Scientist: How can a small helical binder cover exposed leucine, valine and methionine side chains while also satisfying the arginines, amides and loop backbone around them? That is the problem at this site on a DnaJ homologue subfamily C member 28 conserved domain-containing protein from Ktedonobacteria.

The target sequence is: MQGKAYQHYIEEQIRDAEERGVFANLPGFGKPLKLDDNPYAGDKALGYSLLKSNGYAPAEIELIKEIRADRERLEKRLERVVQRKNYLRSRRVPPFPSERRAFNTSVEKTAEEYARGLRELNRKILTLNVKAPPALHQQMLDIDRLVAQFRASCPLYKDVM

The starting minibinder, 63 residues long, is: MLEKMRKEYREYKRNGASDSQLIKALNRLNDIIKELEKEGAPEEEIEGYRELYKQFAVLFKNQ

Co-folded model of the target and the binder:
């Protein structure tokens, strides 16, 4: 996920935040920036530079970075299961019963890990909202809704349960 | 509004609350605090909501 154009990332975060209600607490994400090590990469460094130029403390900036990184890590885990789903569905030969059972187990396990990770992420958001000025405050993530969205995107195979 | 949400806190502390209920309360308090800061409301009013936010946050962390 690292290295994608910041502008593209910001547009995706805006759409997702409107569904999840988190955009209002993420200052800097609405600004059209492109940065990183090449011209088409995201400009995370410039986004954090804007936070610094507005006088926010390094500890607050570091917590915002940590929250973003944790969220990206959690979403990357979900992406791996979605890719596995798409692979199994694209094969000429239908997945074997053992592959279907393993997929179902991975969905359930990933959903549980996602819920726990989101709860830990919400604890960090609480810390941010207590310590930082309101301009930096983030919305708490709706864990049940997000987990339900993941489960809906990765339907279980029925004949092996 | 502050007293209404203080009553909600006491009710949740006494009876328990779901993560969803606590998240909704925390997000509403966050919205109120941001709006009051924008409007330049008296610091005493804003501090009341900040303190209540911390109280709800403790309930969430303890679950």
């Amino acid at each position: 996920m690292q290295g994608k154009a910041y502008q593209h990332y910001i547009e995706e975060q805006i759409r997702d935040a409107e569904e999840r209600g988190v955009f209002a607490n993420l200052p800097g994400f609405g600004k059209p920036l492109k940065l990183d090590d090449n011209p088409y990469a995201g400009d995370k460094a410039l986004g954090y530079s804007l936070l610094k130029s507005n006088g926010y403390a390094p500890a607050e900036i570091e917590l915002i970075k940590e929250i973003r990184a944790d969220r990206e890590r959690l979403e990357k885990r979900l992406e791996r299961v979605v890719q596995r789903k798409n692979y199994l569905r694209s094969r000429r030969v239908p997945p074997f019963p053992s592959e279907r059972r393993a997929f179902n187990t991975s969905v359930e396990k990933t959903a549980e890990e996602y819920a726990r990770g989101l709860r830990e992420l919400n604890r960090k958001i609480l810390t941010l909202n207590v310590k930082a000025p309101p301009a930096l405050h983030q919305q708490m993530l709706d864990i049940d809704r997000l987990v339900a969205q993941f489960r809906a995107s990765c339907p279980l195979y029925k004949d092996v349960m | 509004m502050l007293e209404k949400m203080r009553k909600e806190y006491r009710e949740y502390k006494r009876n328990g609350a779901s993560d969803s209920q606590l998240i909704k309360a925390l997000n509403r308090l966050n919205d109120i605090i941001k709006e009051l800061e924008k409007e330049g409301a008296p610091e005493e009013e804003i501090e009341g909501y900040r303190e209540l936010y911390k109280q709800f946050a403790v309930l969430f962390k303890n679950q």

Colleague: All structures and binding effects here are predicted by computation, not measured in a laboratory. The binder's second helix runs along the target's P134 and the loop from H137 to M140. Its third helix lies against the target helix bearing R119, L126 and V130.

Scientist: What does the first trial, E37Q+Q63N, do to the binder?

Colleague: Predicted binding is improved. Q37 loses the glutamate's charge but still rests against target P134, and terminal N63 grazes target R119 as Q63 did. The gains lie elsewhere: binder I33 meets P134, while binder N30 and R50 hydrogen-bond to the target backbone at Q138 and V130, respectively. The local contacts don't show which substitution is responsible. Both carry forward in the best design so far.

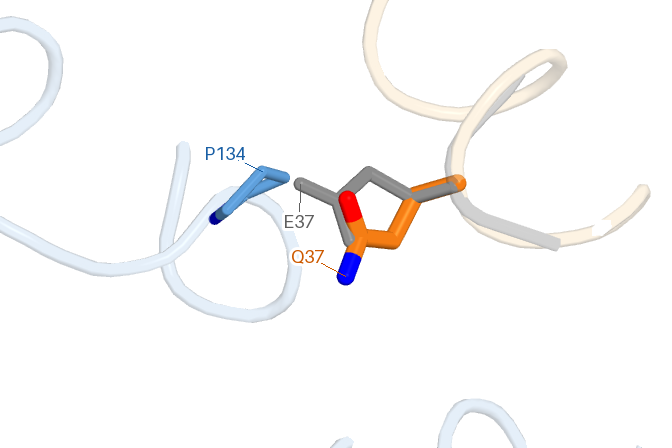
E37Q beside target P134, with the old side chain gray, the new one orange and the target blue. In every panel, a dashed line is a polar contact in that particular model; the text counts only contacts that most of the models share.

Scientist: What about K38R+F60G?

Colleague: That is expected to hurt, so it is dropped. Position 38 has no lasting target contact either way. In the third helix, F60 lies against target R119, N122, L126 and M140, and glycine gives all of that up. Losing the ring is the likelier cause, and glycine may also loosen the helix.

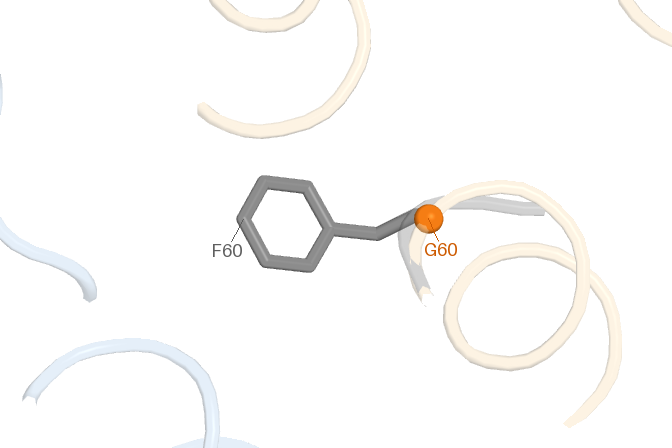
F60G, with no target residue near enough to be drawn.

Scientist: And D19N+K54Y?

Colleague: This pair is predicted to impair binding and is not kept. Binder D19 forms a salt bridge with target R119, which neutral asparagine cannot preserve. Y54 touches target V130 as lysine did, so the ring finds no new partner. The missing charge may matter, though the bonds from binder N30 to Q138 and R50 to V130 also disappear.

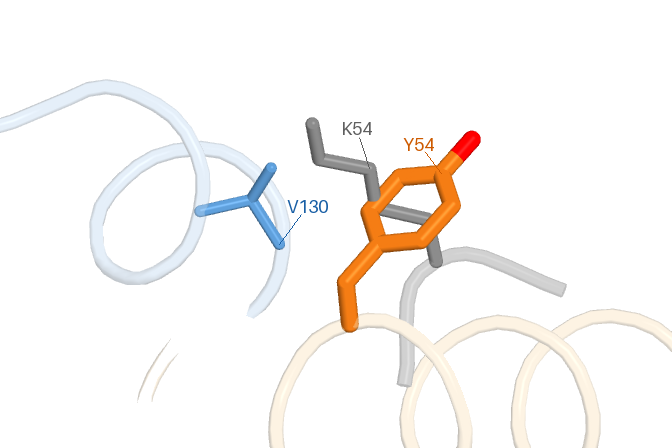
K54Y next to target V130.

Scientist: How does N27F+A57I fare?

Colleague: Predicted binding is sharply reduced, with no reliable placement of the binder. In the best design so far, N27 nestles against target Q139 and M140 and hydrogen-bonds to the M140 backbone, while A57 sits against target L126. Phenylalanine cannot make that side-chain bond, and isoleucine may crowd L126.

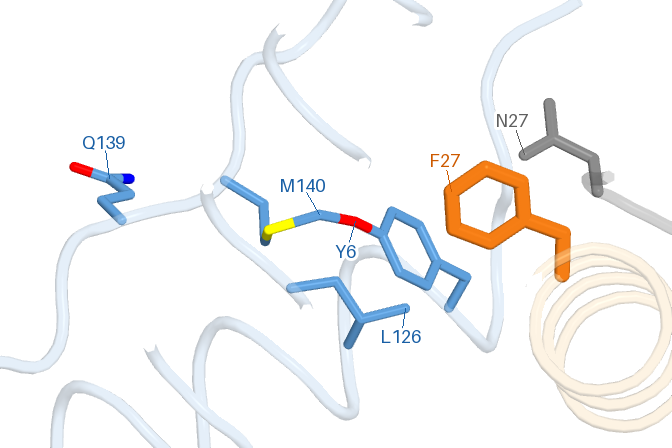
N27F with target Y6, L126, Q139 and M140.

Scientist: Suppose we take N27S+K34V.

Colleague: It is expected to hurt badly. The shorter S27 only brushes target Q139 and M140, losing the backbone bond. V34 keeps lysine's contact with target P134 but not its contact and hydrogen bond with H137. Both substitutions thus loosen the second helix's modelled hold on the loop, and both are discarded.

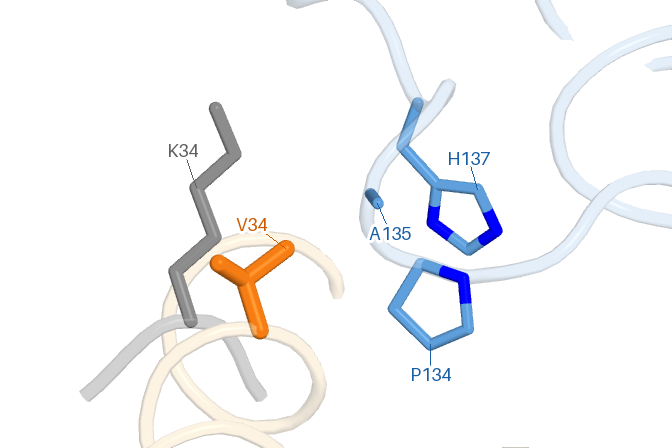
K34V with target P134, A135 and H137.

Scientist: What happens with I23Y+K61A?

Colleague: Predicted binding is reduced, and the pair is set aside. Y23 keeps isoleucine's contact with target M140 and adds a hydrogen bond to D142. The binder shifts, however, and A61 faces target Y6, Q7 and I10, whereas K61 met R123 and L126. The D19 salt bridge is lost, and binder E51 nears the like-charged target E18, which may offset the new bond.

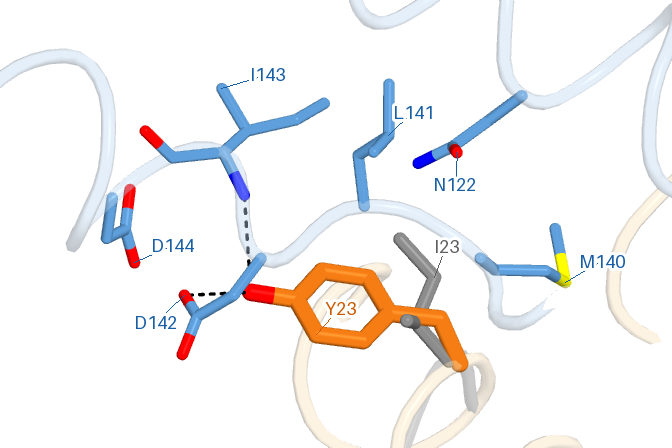
I23Y with target N122 and M140 through D144.

Scientist: And N30F+R50V?

Colleague: Those are predicted to impair binding severely. Binder N30 hydrogen-bonds to target H137 and the Q138 backbone, and binder R50 to the backbone of V130 and A132. F30 lies along the loop without those bonds, V50 loses steady contact, and the binder moves. Nonpolar contact appears to be a poor trade here, so neither stays.

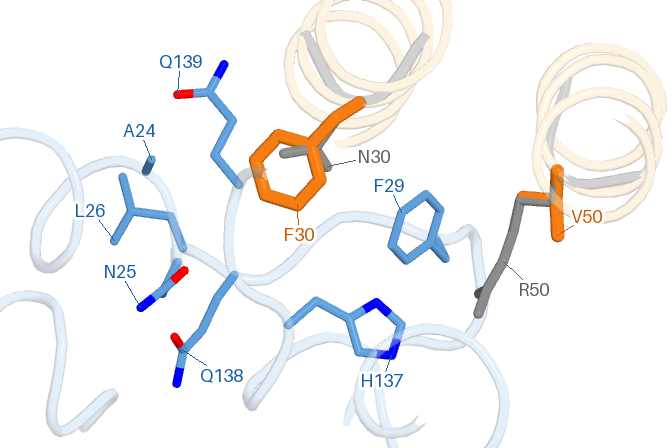
N30F+R50V, with target residues including H137, Q138 and Q139.

Scientist: What is the prediction for N27S+Y53H?

Colleague: Predicted binding is greatly reduced, and the binder's position becomes uncertain. Y53, in the third helix, covers target L126, N129 and V130 and hydrogen-bonds to N129. The smaller, more polar histidine may not do both jobs, but N27S prevents assigning the loss to it alone.

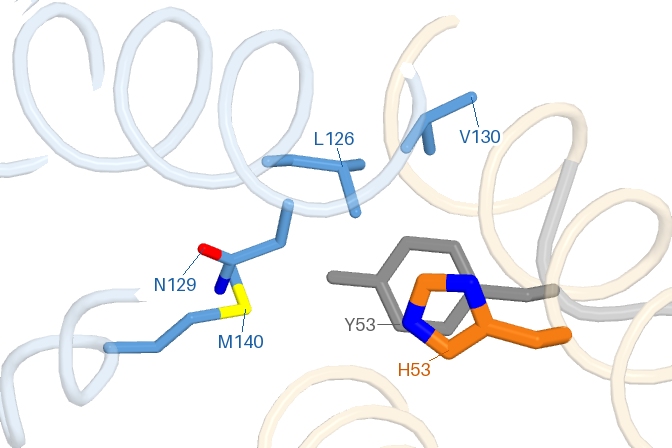
Y53H with target L126, N129, V130 and M140.

Scientist: How about D19Q+F60W?

Colleague: Predicted binding is essentially unchanged, so the best design so far stands. Q19 gives up the salt bridge to target R119. W60 loses a backbone hydrogen bond to R119, but its broader ring keeps phenylalanine's neighbours and also reaches target R123. Binder S20 gains a bond to target D142. Gains and losses may be cancelling.

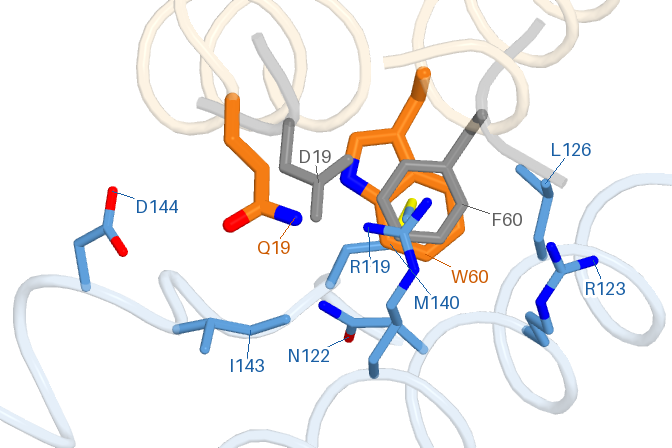
F60W+D19Q, with target residues including R119, R123, L126 and M140.

Scientist: What does A57F+K61Y do?

Colleague: It is expected to hurt a great deal, and no dependable complex emerges. Binder A57 and K61, a helical turn apart, both touch target L126. Aromatic rings at these positions may need more room than that surface allows.

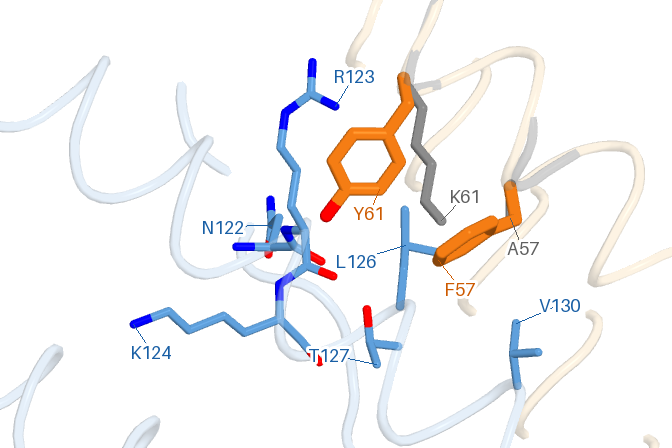
K61Y+A57F overlaid on the earlier pose, with target residues including R123, L126 and V130.

Scientist: And L26I+A57V?

Colleague: Predicted binding is again much reduced, without a trustworthy pose. Binder L26 touches target L126 and M140, close to where A57 sits. Isoleucine and valine remain hydrophobic but branch right beside the backbone, which could spoil a close fit and suits helices less well.

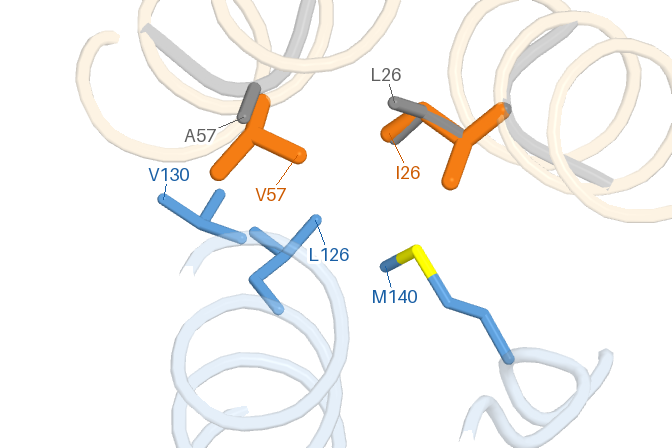
L26I+A57V overlaid on the earlier pose, with target L126, V130 and M140.

Scientist: What if we combine N27S+A57V?

Colleague: The combination is predicted to impair binding heavily, and its placement is also unreliable. It alters both the asparagine bonded to target M140 and the alanine against target L126. Every enlargement of A57 so far has left the pose in doubt, suggesting tight space, although each has a companion substitution.

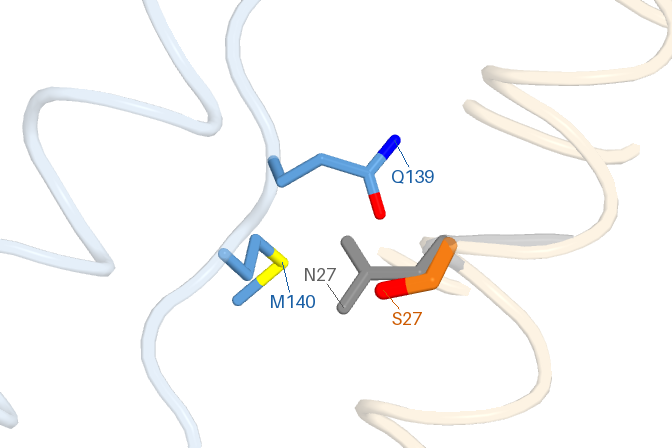
N27S overlaid on the earlier pose, with target Q139 and M140.

Scientist: How does D31Y+K54S compare?

Colleague: Predicted binding is far lower, so it is rejected. Binder D31 hydrogen-bonds to target Q139, whereas Y31 finds no stable partner. S54 hardly reaches target V130, which lysine lay against. The binder shifts, perhaps because both helices lose support together.

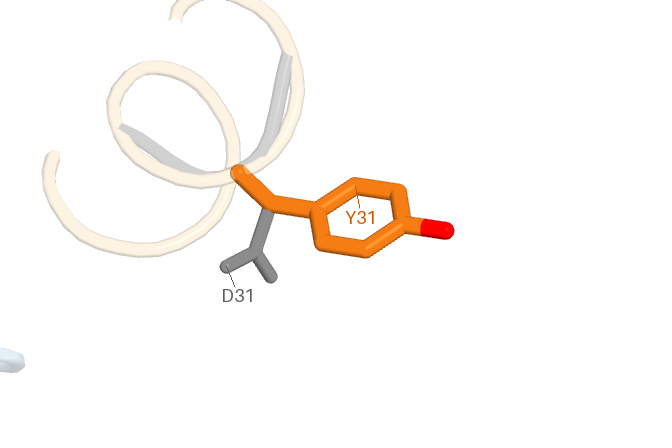
D31Y, with no target residue within drawing range.

Scientist: And I23M+D31T?

Colleague: Predicted binding is about the same, and the pair is not adopted. The binder shifts, with M23 touching target D142 in place of M140. T31 loses the bond to target Q139, but binder N30 picks one up. That may compensate, and it suggests D31 is not indispensable.

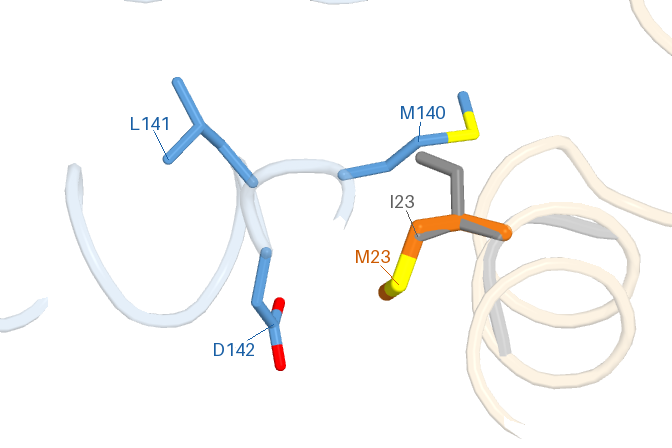
I23M with target M140, L141 and D142.

Scientist: What about N27S+Q37S?

Colleague: This is expected to hurt, and is left behind. S37 still touches target P134, as glutamine did. S27 again loses the bond to the M140 backbone, and binder N30 and K34 lose backbone bonds along the same loop. Serine seems too short to replace the asparagine.

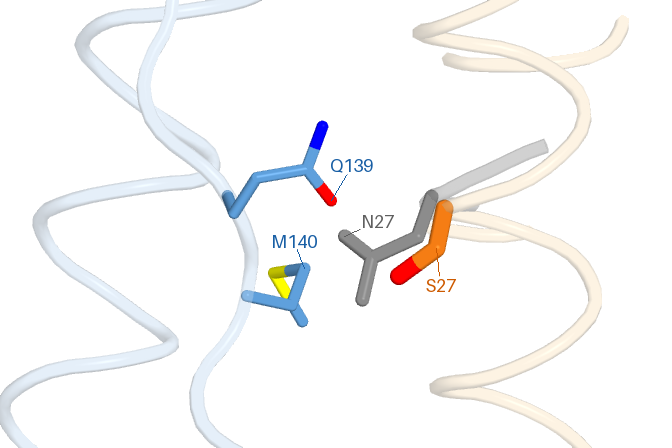
N27S beside target Q139 and M140.

Scientist: What comes of F60W+K61L?

Colleague: The pair is predicted to improve binding and joins the best design so far. W60 adds contact with target R123 while keeping the backbone bond to R119. L61 stays against target L126 and reaches Q7, though the backbone bond to R123 goes. Binder I23 extends to target L141 and D142. Broader nonpolar contact plausibly outweighs the loss of binder R50's bonds and K54's contact with V130, but neither substitution can be credited alone.

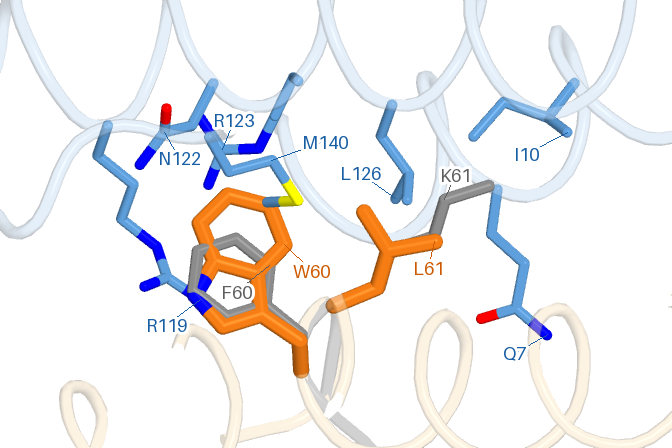
F60W+K61L, with target residues including Q7, R119, R123 and L126.

Scientist: From there, what does I23F+L61I do?

Colleague: Predicted binding is strongly reduced, so neither is kept. F23 retains target M140 but trades L141 and D142 for N122 and I143. I61 keeps target Q7 and L126 and adds I10, while binder Y53 loses V130. A subtle mismatch in shape is possible, but these contacts don't explain so large a drop.

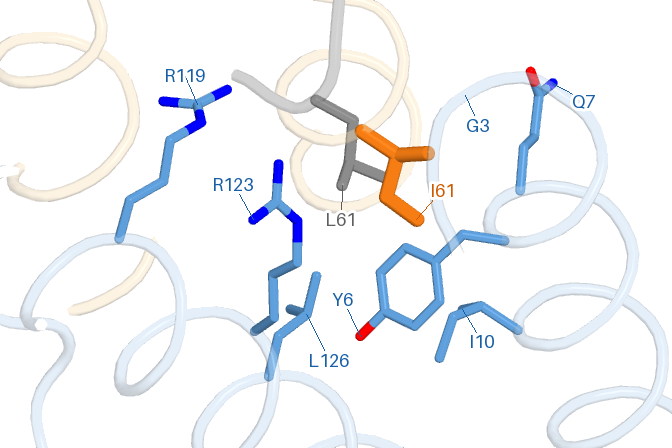
L61I, with target residues including Q7, I10 and L126.

Scientist: Which design is best overall?

Colleague: The one carrying E37Q+F60W+K61L+Q63N. Its predicted binding is much improved over the start, and its interface is modelled with confidence.

Its sequence is: MLEKMRKEYREYKRNGASDSQLIKALNRLNDIIKELQKEGAPEEEIEGYRELYKQFAVLWLNN

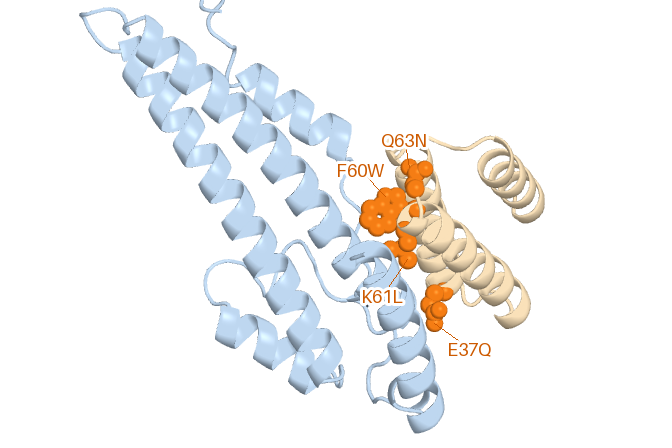
The final complex, with the target pale blue, the binder pale orange and the side chains changed from the start as orange spheres.

Scientist: So what does this target want from a binder?

Colleague: The predictions favor a closely fitted nonpolar cover over target L126 and M140. On the binder, that means a large aromatic at 60, leucine at 61 alongside W60, a small alanine at 57, aliphatic side chains at 23 and 26, and tyrosine at 53, which also bonds to target N129. Around that cover, they favor polar partners: binder N27 for the M140 backbone, N30 and K34 for H137, and an acid at 19 for R119.

They disfavor glycine at 60, extra bulk at 57, aromatics at 23, 27 or 30, and shortening N27 to serine. Because the substitutions come in pairs, each preference is an inference, best supported where the pattern recurs: keep asparagine at 27 and alanine at 57.